# Fitting a minibinder to a Whirly transcription factor

How does a small helical protein grip a surface that mixes greasy side chains with hydroxyls and exposed backbone? Burying nonpolar atoms is favorable, but polar groups that lose water need new partners. A helix and its neighboring loops on a Whirly transcription factor from Enterobacteriaceae pose this problem.

Target sequence, possibly one domain of the protein: MMNDQLVVNGTRSQNIKVFGTACALELVINQEDTKASDNSEYSSPSDKFYLNLFVAPSSSSGGYEWTTENCVIMKLSMTEVMSLASVFLRIKNTFKIENRKTSHRSHSVYKNLSVEPNNKGGLLFKLGIVPIEKNTIEKFLHYIPVMEMDCVRVGLFLLGFVSLKMPLVSTESIITALRLAESKAK

Starting 64-residue binder: MDIKRLKELLEEAKEIDEEIYQILKKEIDALIDYIKKKGITEEARQAFDFLYELSQFALRQARQ

Predicted structure:
């Protein structure tokens, strides 16, 4: 990993990137600043970490549009991270987040995420937006094929985040829970 | 935080799946030891809630 720095000084993060021809995917573990927000008390050390997912389209000038309005950002809950890890680790076949009501560049939107098997092997990851109010922004959907080894990399990164959030729970127990949950759903 | 109930769920899981029981026992024993040394921290509550739910899932699956 190009940036293995542990979370230090409240803003540093670990990340992983998957590059596709049309779009790139990035997962970032962030830490909230140590100062209190509003009048809230400090969270426990494990509660300060959160995970963001970014999907950015490729640029005609090279690289990817990480900072433009075409980059879609989604903060994932613990439950969503666990479900996503299950798919990338091939415990579960598919996962979707449908019509999440949120904001994108100050506009109200629905964000839609899905991951499913790809015809050519690996997984097909999708993330897009649909505006809630007409004539505000254009809807779009980004696609990223994720090859088999990158599926493992992403799955292990997501498990690492879960372990960071629950430091007293072993990875073994997390995997056991994921397998039991999928077995019951069948 | 009902440690006694968690231990009861663990003992029920023993009759269902020895491998799951051993995993749960290891985790629950470690949690109890942590609490004796450090008290009931937020991390301990997180681990308790996770292990409690996991134990219940294991029992529900066996009863089907």
């Amino acid at each position: 990993m190009m940036n293995d720095q542990l979370v230090v000084n409240g803003t540093r993060s670990q990340n992983i990137k998957v590059f596709g021809t049309a779009c790139a995917l990035e997962l970032v573990i962030n830490q909230e600043d140590t100062k209190a927000s509003d009048n809230s008390e400090y969270s426990s050390p494990s509660d300060k970490f959160y995970l963001n997912l970014f999907v950015a389209p490729s640029s005609s000038s090279g690289g990817y549009e990480w900072t433009t309005e075409n980059c879609v950002i989604m903060k994932l809950s613990m439950t969503e991270v666990m479900s996503l890890a299950s798919v990338f680790l091939r415990i579960k076949n598919t996962f979707k987040i449908e019509n999440r009501k949120t904001s994108h560049r100050s506009h109200s939107v629905y964000k839609n995420l899905s991951v499913e098997p790809n015809n050519k092997g690996g997984l097909l990851f999708k993330l897009g937006i649909v505006p809630i109010e007409k004539n505000t922004i254009e809807k779009f959907l980004h696609y990223i094929p994720v090859m088999e080894m990158d599926c493992v990399r992403v799955g292990l990164f997501l498990l690492g985040f879960v372990s960071l959030k629950m430091p007293l729970v072993s990875t073994e127990s997390i995997i056991t829970a994921l397998r039991l949950a999928e077995s019951k759903a069948k | 935080m009902d440690i006694k109930r968690l231990k009861e769920l663990l003992e029920e899981a023993k009759e269902i799946d020895e491998e799951i029981y051993q995993i749960l026992k290891k985790e629950i024993d470690a949690l109890i030891d942590y609490i004796k040394k450090k008290g009931i921290t937020e991390e301990a509550r997180q681990a308790f809630d996770f292990l409690y739910e996991l134990s219940q899932f294991a029992l529900r699956q066996a009863r089907q």

The structures here, and every verdict on whether binding rises, falls or holds, are computed rather than measured. Each candidate is built from and compared with the current lead, initially the starting design. All replacements are in the binder.

## 1. A47E

What happens when a small alanine in helix 3 becomes glutamate?

Prediction: A47E is expected to hurt greatly. Ala47 rests against target Leu168, and the candidate has no reliable bound arrangement. A longer, charged side chain probably fits poorly beside that leucine.

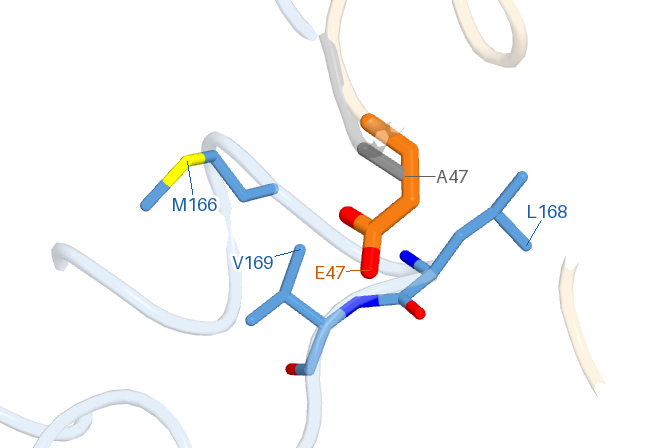
A47E overlaid on the earlier pose, with the old side chain gray, the new one orange, and target Met166, Leu168 and Val169 blue. Only one of the repeated predictions is pictured each time, with dashes for its possible hydrogen bonds; a bond that most other predictions lack is treated as absent in the text.

## 2. F50D and L51V

What if two neighbors in helix 3 become aspartate and valine?

Prediction: The pair is expected to hurt severely. Phe50 nestles among target Met166, Val169, Ser173, Ile174 and Ala177, whereas Leu51 has no lasting contact. The candidate cannot be placed confidently. Charge in a mostly nonpolar patch is the likelier cause, though the replacements are not separated.

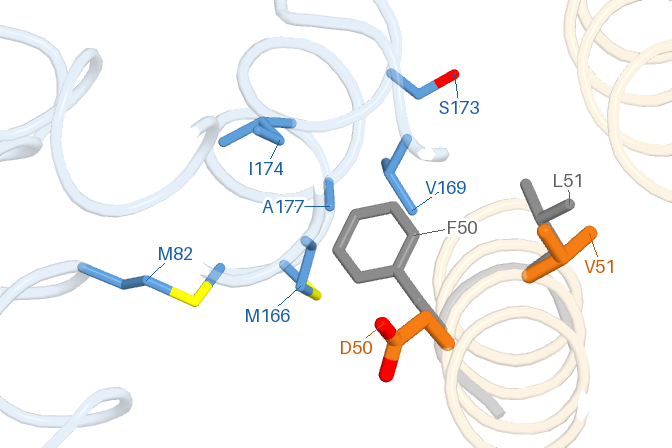
F50D and L51V overlaid on the earlier pose near target Met166, Val169, Ile174 and Ala177.

## 3. E27V and A58S

How does valine in helix 2 fare alongside serine in helix 3?

Prediction: Together they are expected to hurt greatly. Glu27 hydrogen-bonds to the backbone and side chain of target Ser170, while Ala58 grazes target Leu180. No dependable complex emerges. Valine's side chain cannot make those bonds, which may explain the loss, but A58S could contribute.

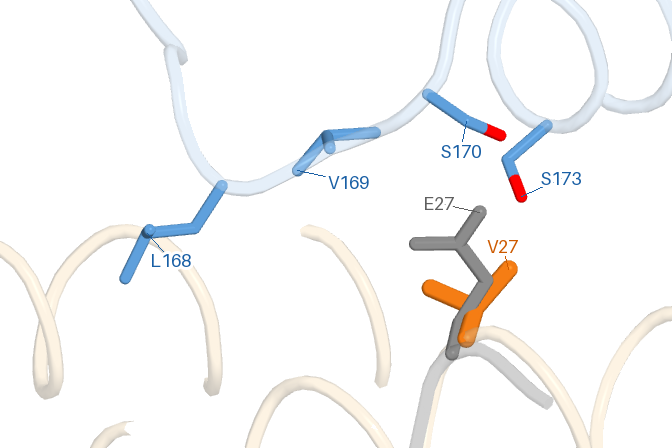
E27V overlaid on the earlier pose beside target Ser170 and Ser173.

## 4. E27N

Does position 27 need its charge?

Prediction: E27N is expected to leave binding about the same, and the current lead stays. Neutral asparagine keeps the hydrogen bonds to target Ser170 and adds one to Ser173. Hydrogen bonding seems to matter more here than charge itself.

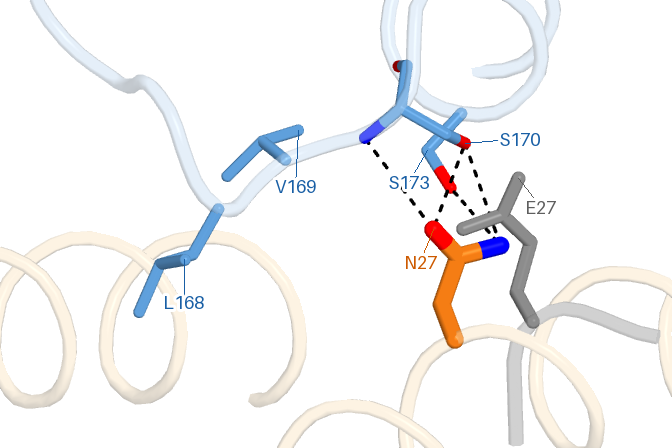
E27N beside target Ser170 and Ser173.

## 5. Q61H

What does histidine do in place of glutamine near the end of helix 3?

Prediction: Q61H is expected to help, and this candidate becomes the current lead. Gln61 hydrogen-bonds to target Ser183, whereas His61 lies against target Leu180. Covering a leucine with a ring may be worth more than a bond that water could also supply.

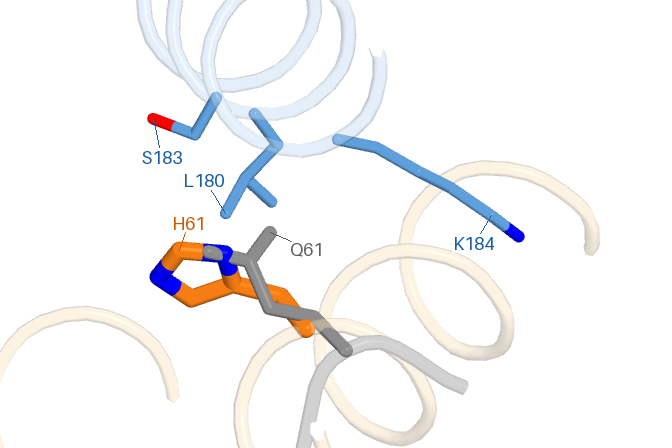
Q61H with target Leu180, Ser183 and Lys184.

## 6. E43D

Suppose an acid in helix 3 is shortened by one carbon: does it matter?

Prediction: The shortening is expected to hurt. In the current lead, Glu43 touches target Pro167 and Leu168 and hydrogen-bonds to target Ser44. Aspartate keeps the packing but loses the bond, plausibly for lack of reach. Farther along, binder Phe57 loses contact with target Leu180.

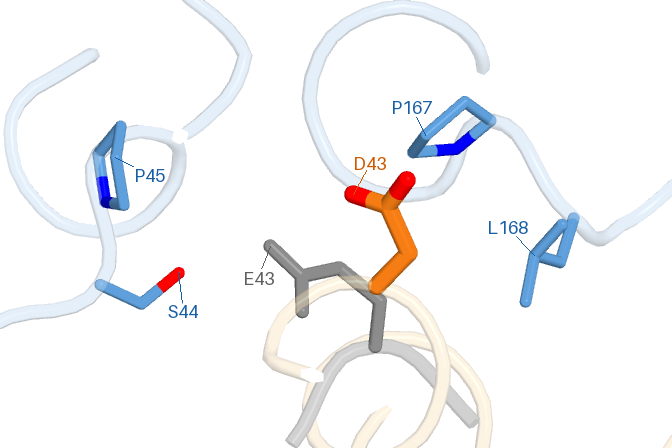
E43D with target Ser44, Pro167 and Leu168.

## 7. F50I

Can isoleucine stand in for phenylalanine?

Prediction: F50I is expected to hurt badly. The ring's broad contact with target Met166, Val169 and their neighbors gives way to an uncertain placement. Hydrophobicity alone appears insufficient, perhaps because a smaller, branched side chain cannot fill the same space.

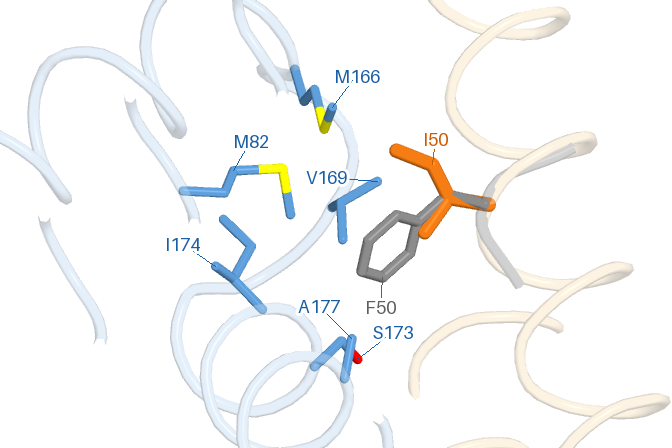
F50I among target Met166, Val169, Ile174 and Ala177.

## 8. I20M and F50R

What about methionine in helix 2 with arginine at position 50?

Prediction: This combination is expected to hurt greatly. Ile20 ordinarily meets target Leu180 and Phe50 fills the nonpolar patch, but the candidate finds no convincing fit. Losing the ring is the likely cause, given F50I, although the share owed to I20M is unknown.

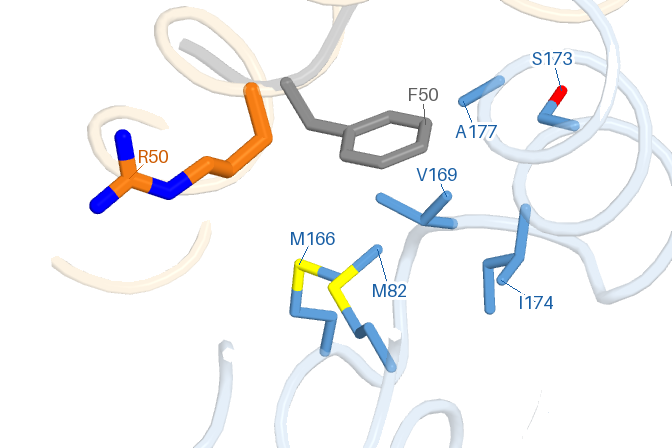
F50R overlaid on the earlier pose near target Met166, Val169 and Ile174.

## 9. E15P

How does helix 1 take a proline?

Prediction: E15P is expected to hurt. Neither residue makes steady contact with the target, so contacts do not explain this. Proline lacks the backbone hydrogen that helices use for bonding and may disturb the binder's fold.

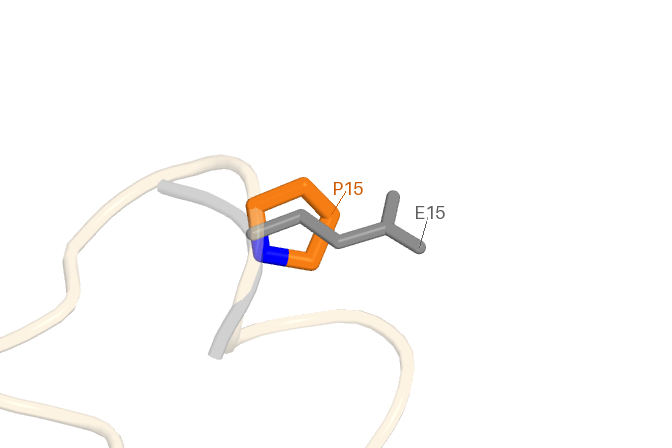
E15P, with no target residue near enough to draw.

## 10. L54Y

What follows when a leucine in helix 3 becomes tyrosine?

Prediction: Tyrosine is expected to hurt severely. Leu54 sits against Ser173, Thr176 and Ala177 on the target helix; with Tyr54, no trustworthy pose is found. The space between the helices may be too tight for a hydroxyl-bearing ring.

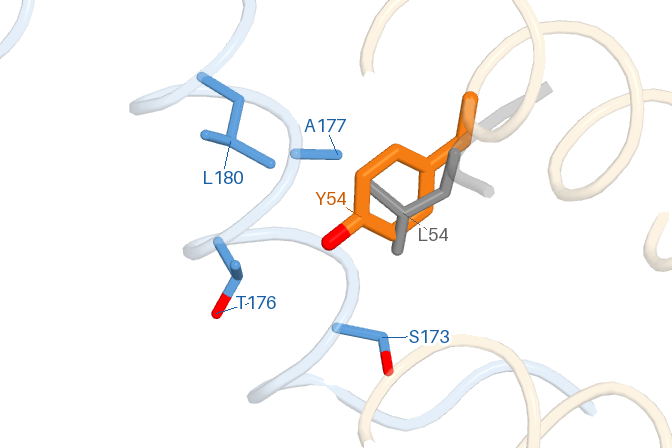
L54Y facing target Ser173, Thr176 and Ala177.

## 11. H61P

And what of proline near the binder's C-terminus?

Prediction: Little change is expected from H61P, so histidine stays. The contact with target Leu180 goes, and Pro61 only brushes target Lys184. However, binder Arg60 gains a backbone hydrogen bond with Lys184, and binder Arg63 settles against target Lys184 and Ala185. These gains may offset the loss.

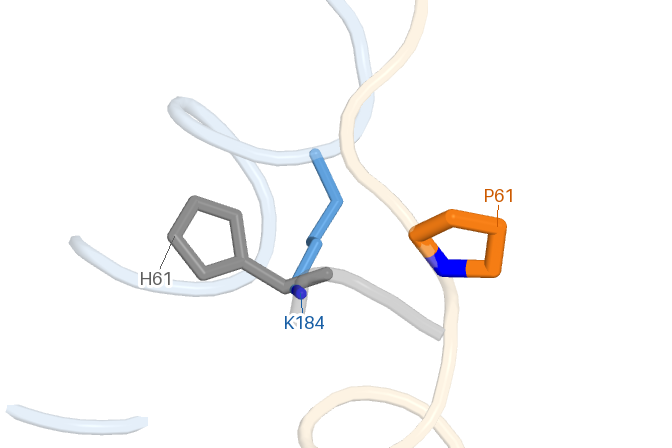
H61P near target Lys184, with the old binder overlaid on the new pose.

## 12. E27M and L51Q

What if position 27 turns nonpolar while position 51 turns polar?

Prediction: The exchange is expected to hurt greatly. Glu27 in the current lead hydrogen-bonds to target Ser170 and Ser173, and Leu51 just reaches Ser173. The candidate's placement is unresolved. Methionine is a poor partner for serine hydroxyls, which offers an explanation without ruling out L51Q.

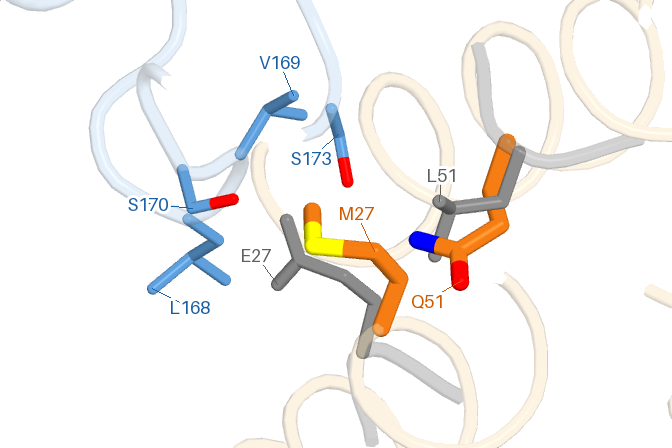
E27M and L51Q overlaid on the earlier pose near target Ser170 and Ser173.

## 13. A58E

How does glutamate compare with alanine late in helix 3?

Prediction: A58E is expected to hurt. Glu58 makes fuller contact with target Leu180 than alanine does, and binder Ile23 gains contact with target Ser173. Added contacts do not account for a decline; the cost may lie in holding a carboxylate against leucine.

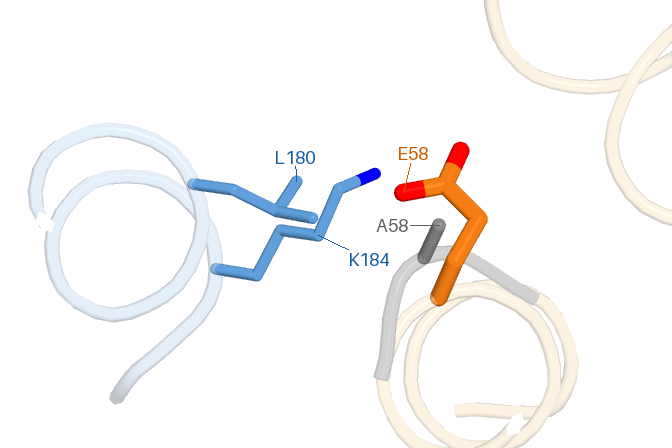
A58E near target Leu180 and Lys184, with the old binder overlaid on the new pose.

## 14. E43R

What does reversing the charge at position 43 do?

Prediction: The reversal is expected to hurt greatly. Like aspartate, arginine retains contact with target Pro167 and Leu168 but lacks the bond to Ser44. The contacts leave the larger penalty unexplained, though bulk or positive charge could contribute.

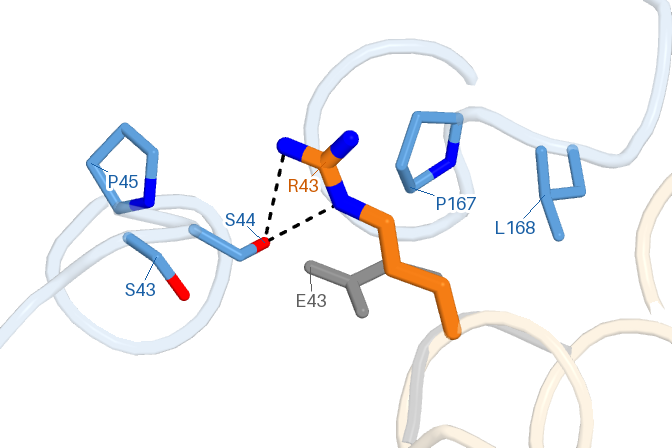
E43R with target Ser44, Pro167 and Leu168.

## 15. E8A and F57M

What comes of alanine in helix 1 paired with methionine in helix 3?

Prediction: The pair is expected to help, and both replacements join Q61H in the current lead. Phe57 touches target Leu180, while Met57 also reaches Ala177 and Ala181. A flexible chain may follow this nonpolar surface more closely. Position 8 has no stable target contact before or after, but neither replacement is tested alone, so the credit remains open.

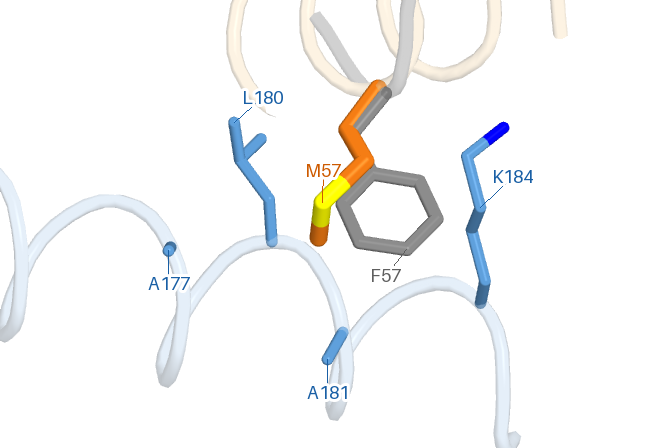
F57M against target Ala177, Leu180 and Ala181.

## 16. E27D

How does a shorter acid fare at position 27?

Prediction: E27D is expected to help and is carried forward. Asp27 preserves the hydrogen bonds to target Ser170, its backbone and Ser173, while no longer packing against Ser173. A shorter chain may lose less freedom on binding. Since similarly sized asparagine only matches glutamate, in an earlier lead, the carboxylate may also contribute.

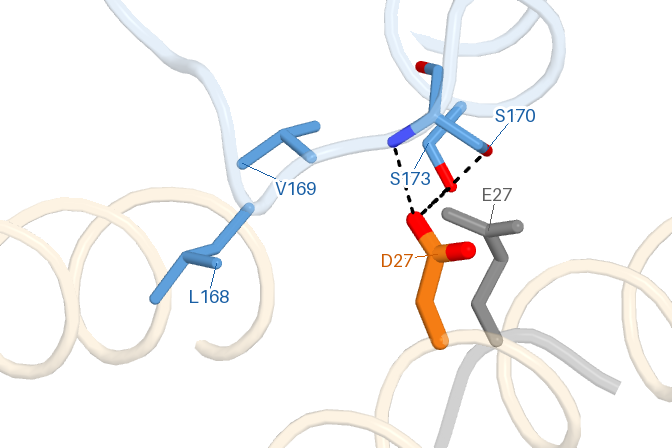
E27D beside target Ser170 and Ser173.

## What this target wants

The best design overall carries E8A, E27D, F57M and Q61H, and is predicted to bind far better than the start, with a confidently modelled interface.

Final sequence: MDIKRLKALLEEAKEIDEEIYQILKKDIDALIDYIKKKGITEEARQAFDFLYELSQMALRHARQ

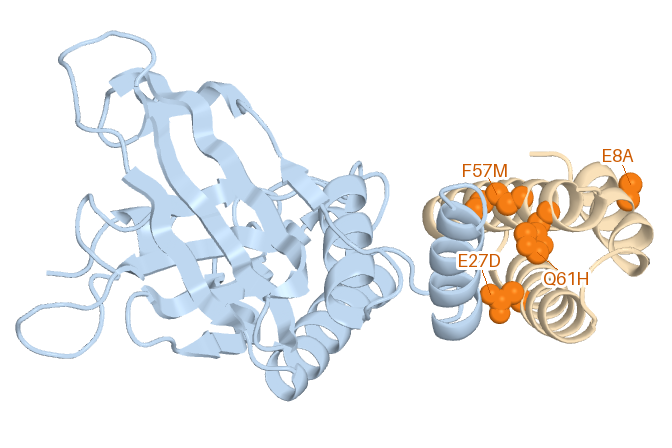
The final complex, with the target pale blue, the binder pale orange and side chains that differ from the start as orange spheres.

The predictions favor a closely fitted nonpolar face on binder helix 3: small Ala47 against target Leu168, aromatic Phe50 in the patch around Met166 and Ile174, and Leu54 against the target helix. Near target Leu180, they favor His61, although proline does about as well, and flexible Met57, at least alongside E8A.

Polar partners flank this face, and their preferred lengths differ. Short Asp27 suits target Ser170 and Ser173, whereas longer Glu43 suits the site beside target Ser44.

The predictions argue against glutamate at binder positions 47 and 58, tyrosine at 54, aspartate or arginine at 43, proline at 15, and loss of the ring at 50. Nonpolar side chains at 27 also look unfavorable, though that evidence comes only from paired replacements.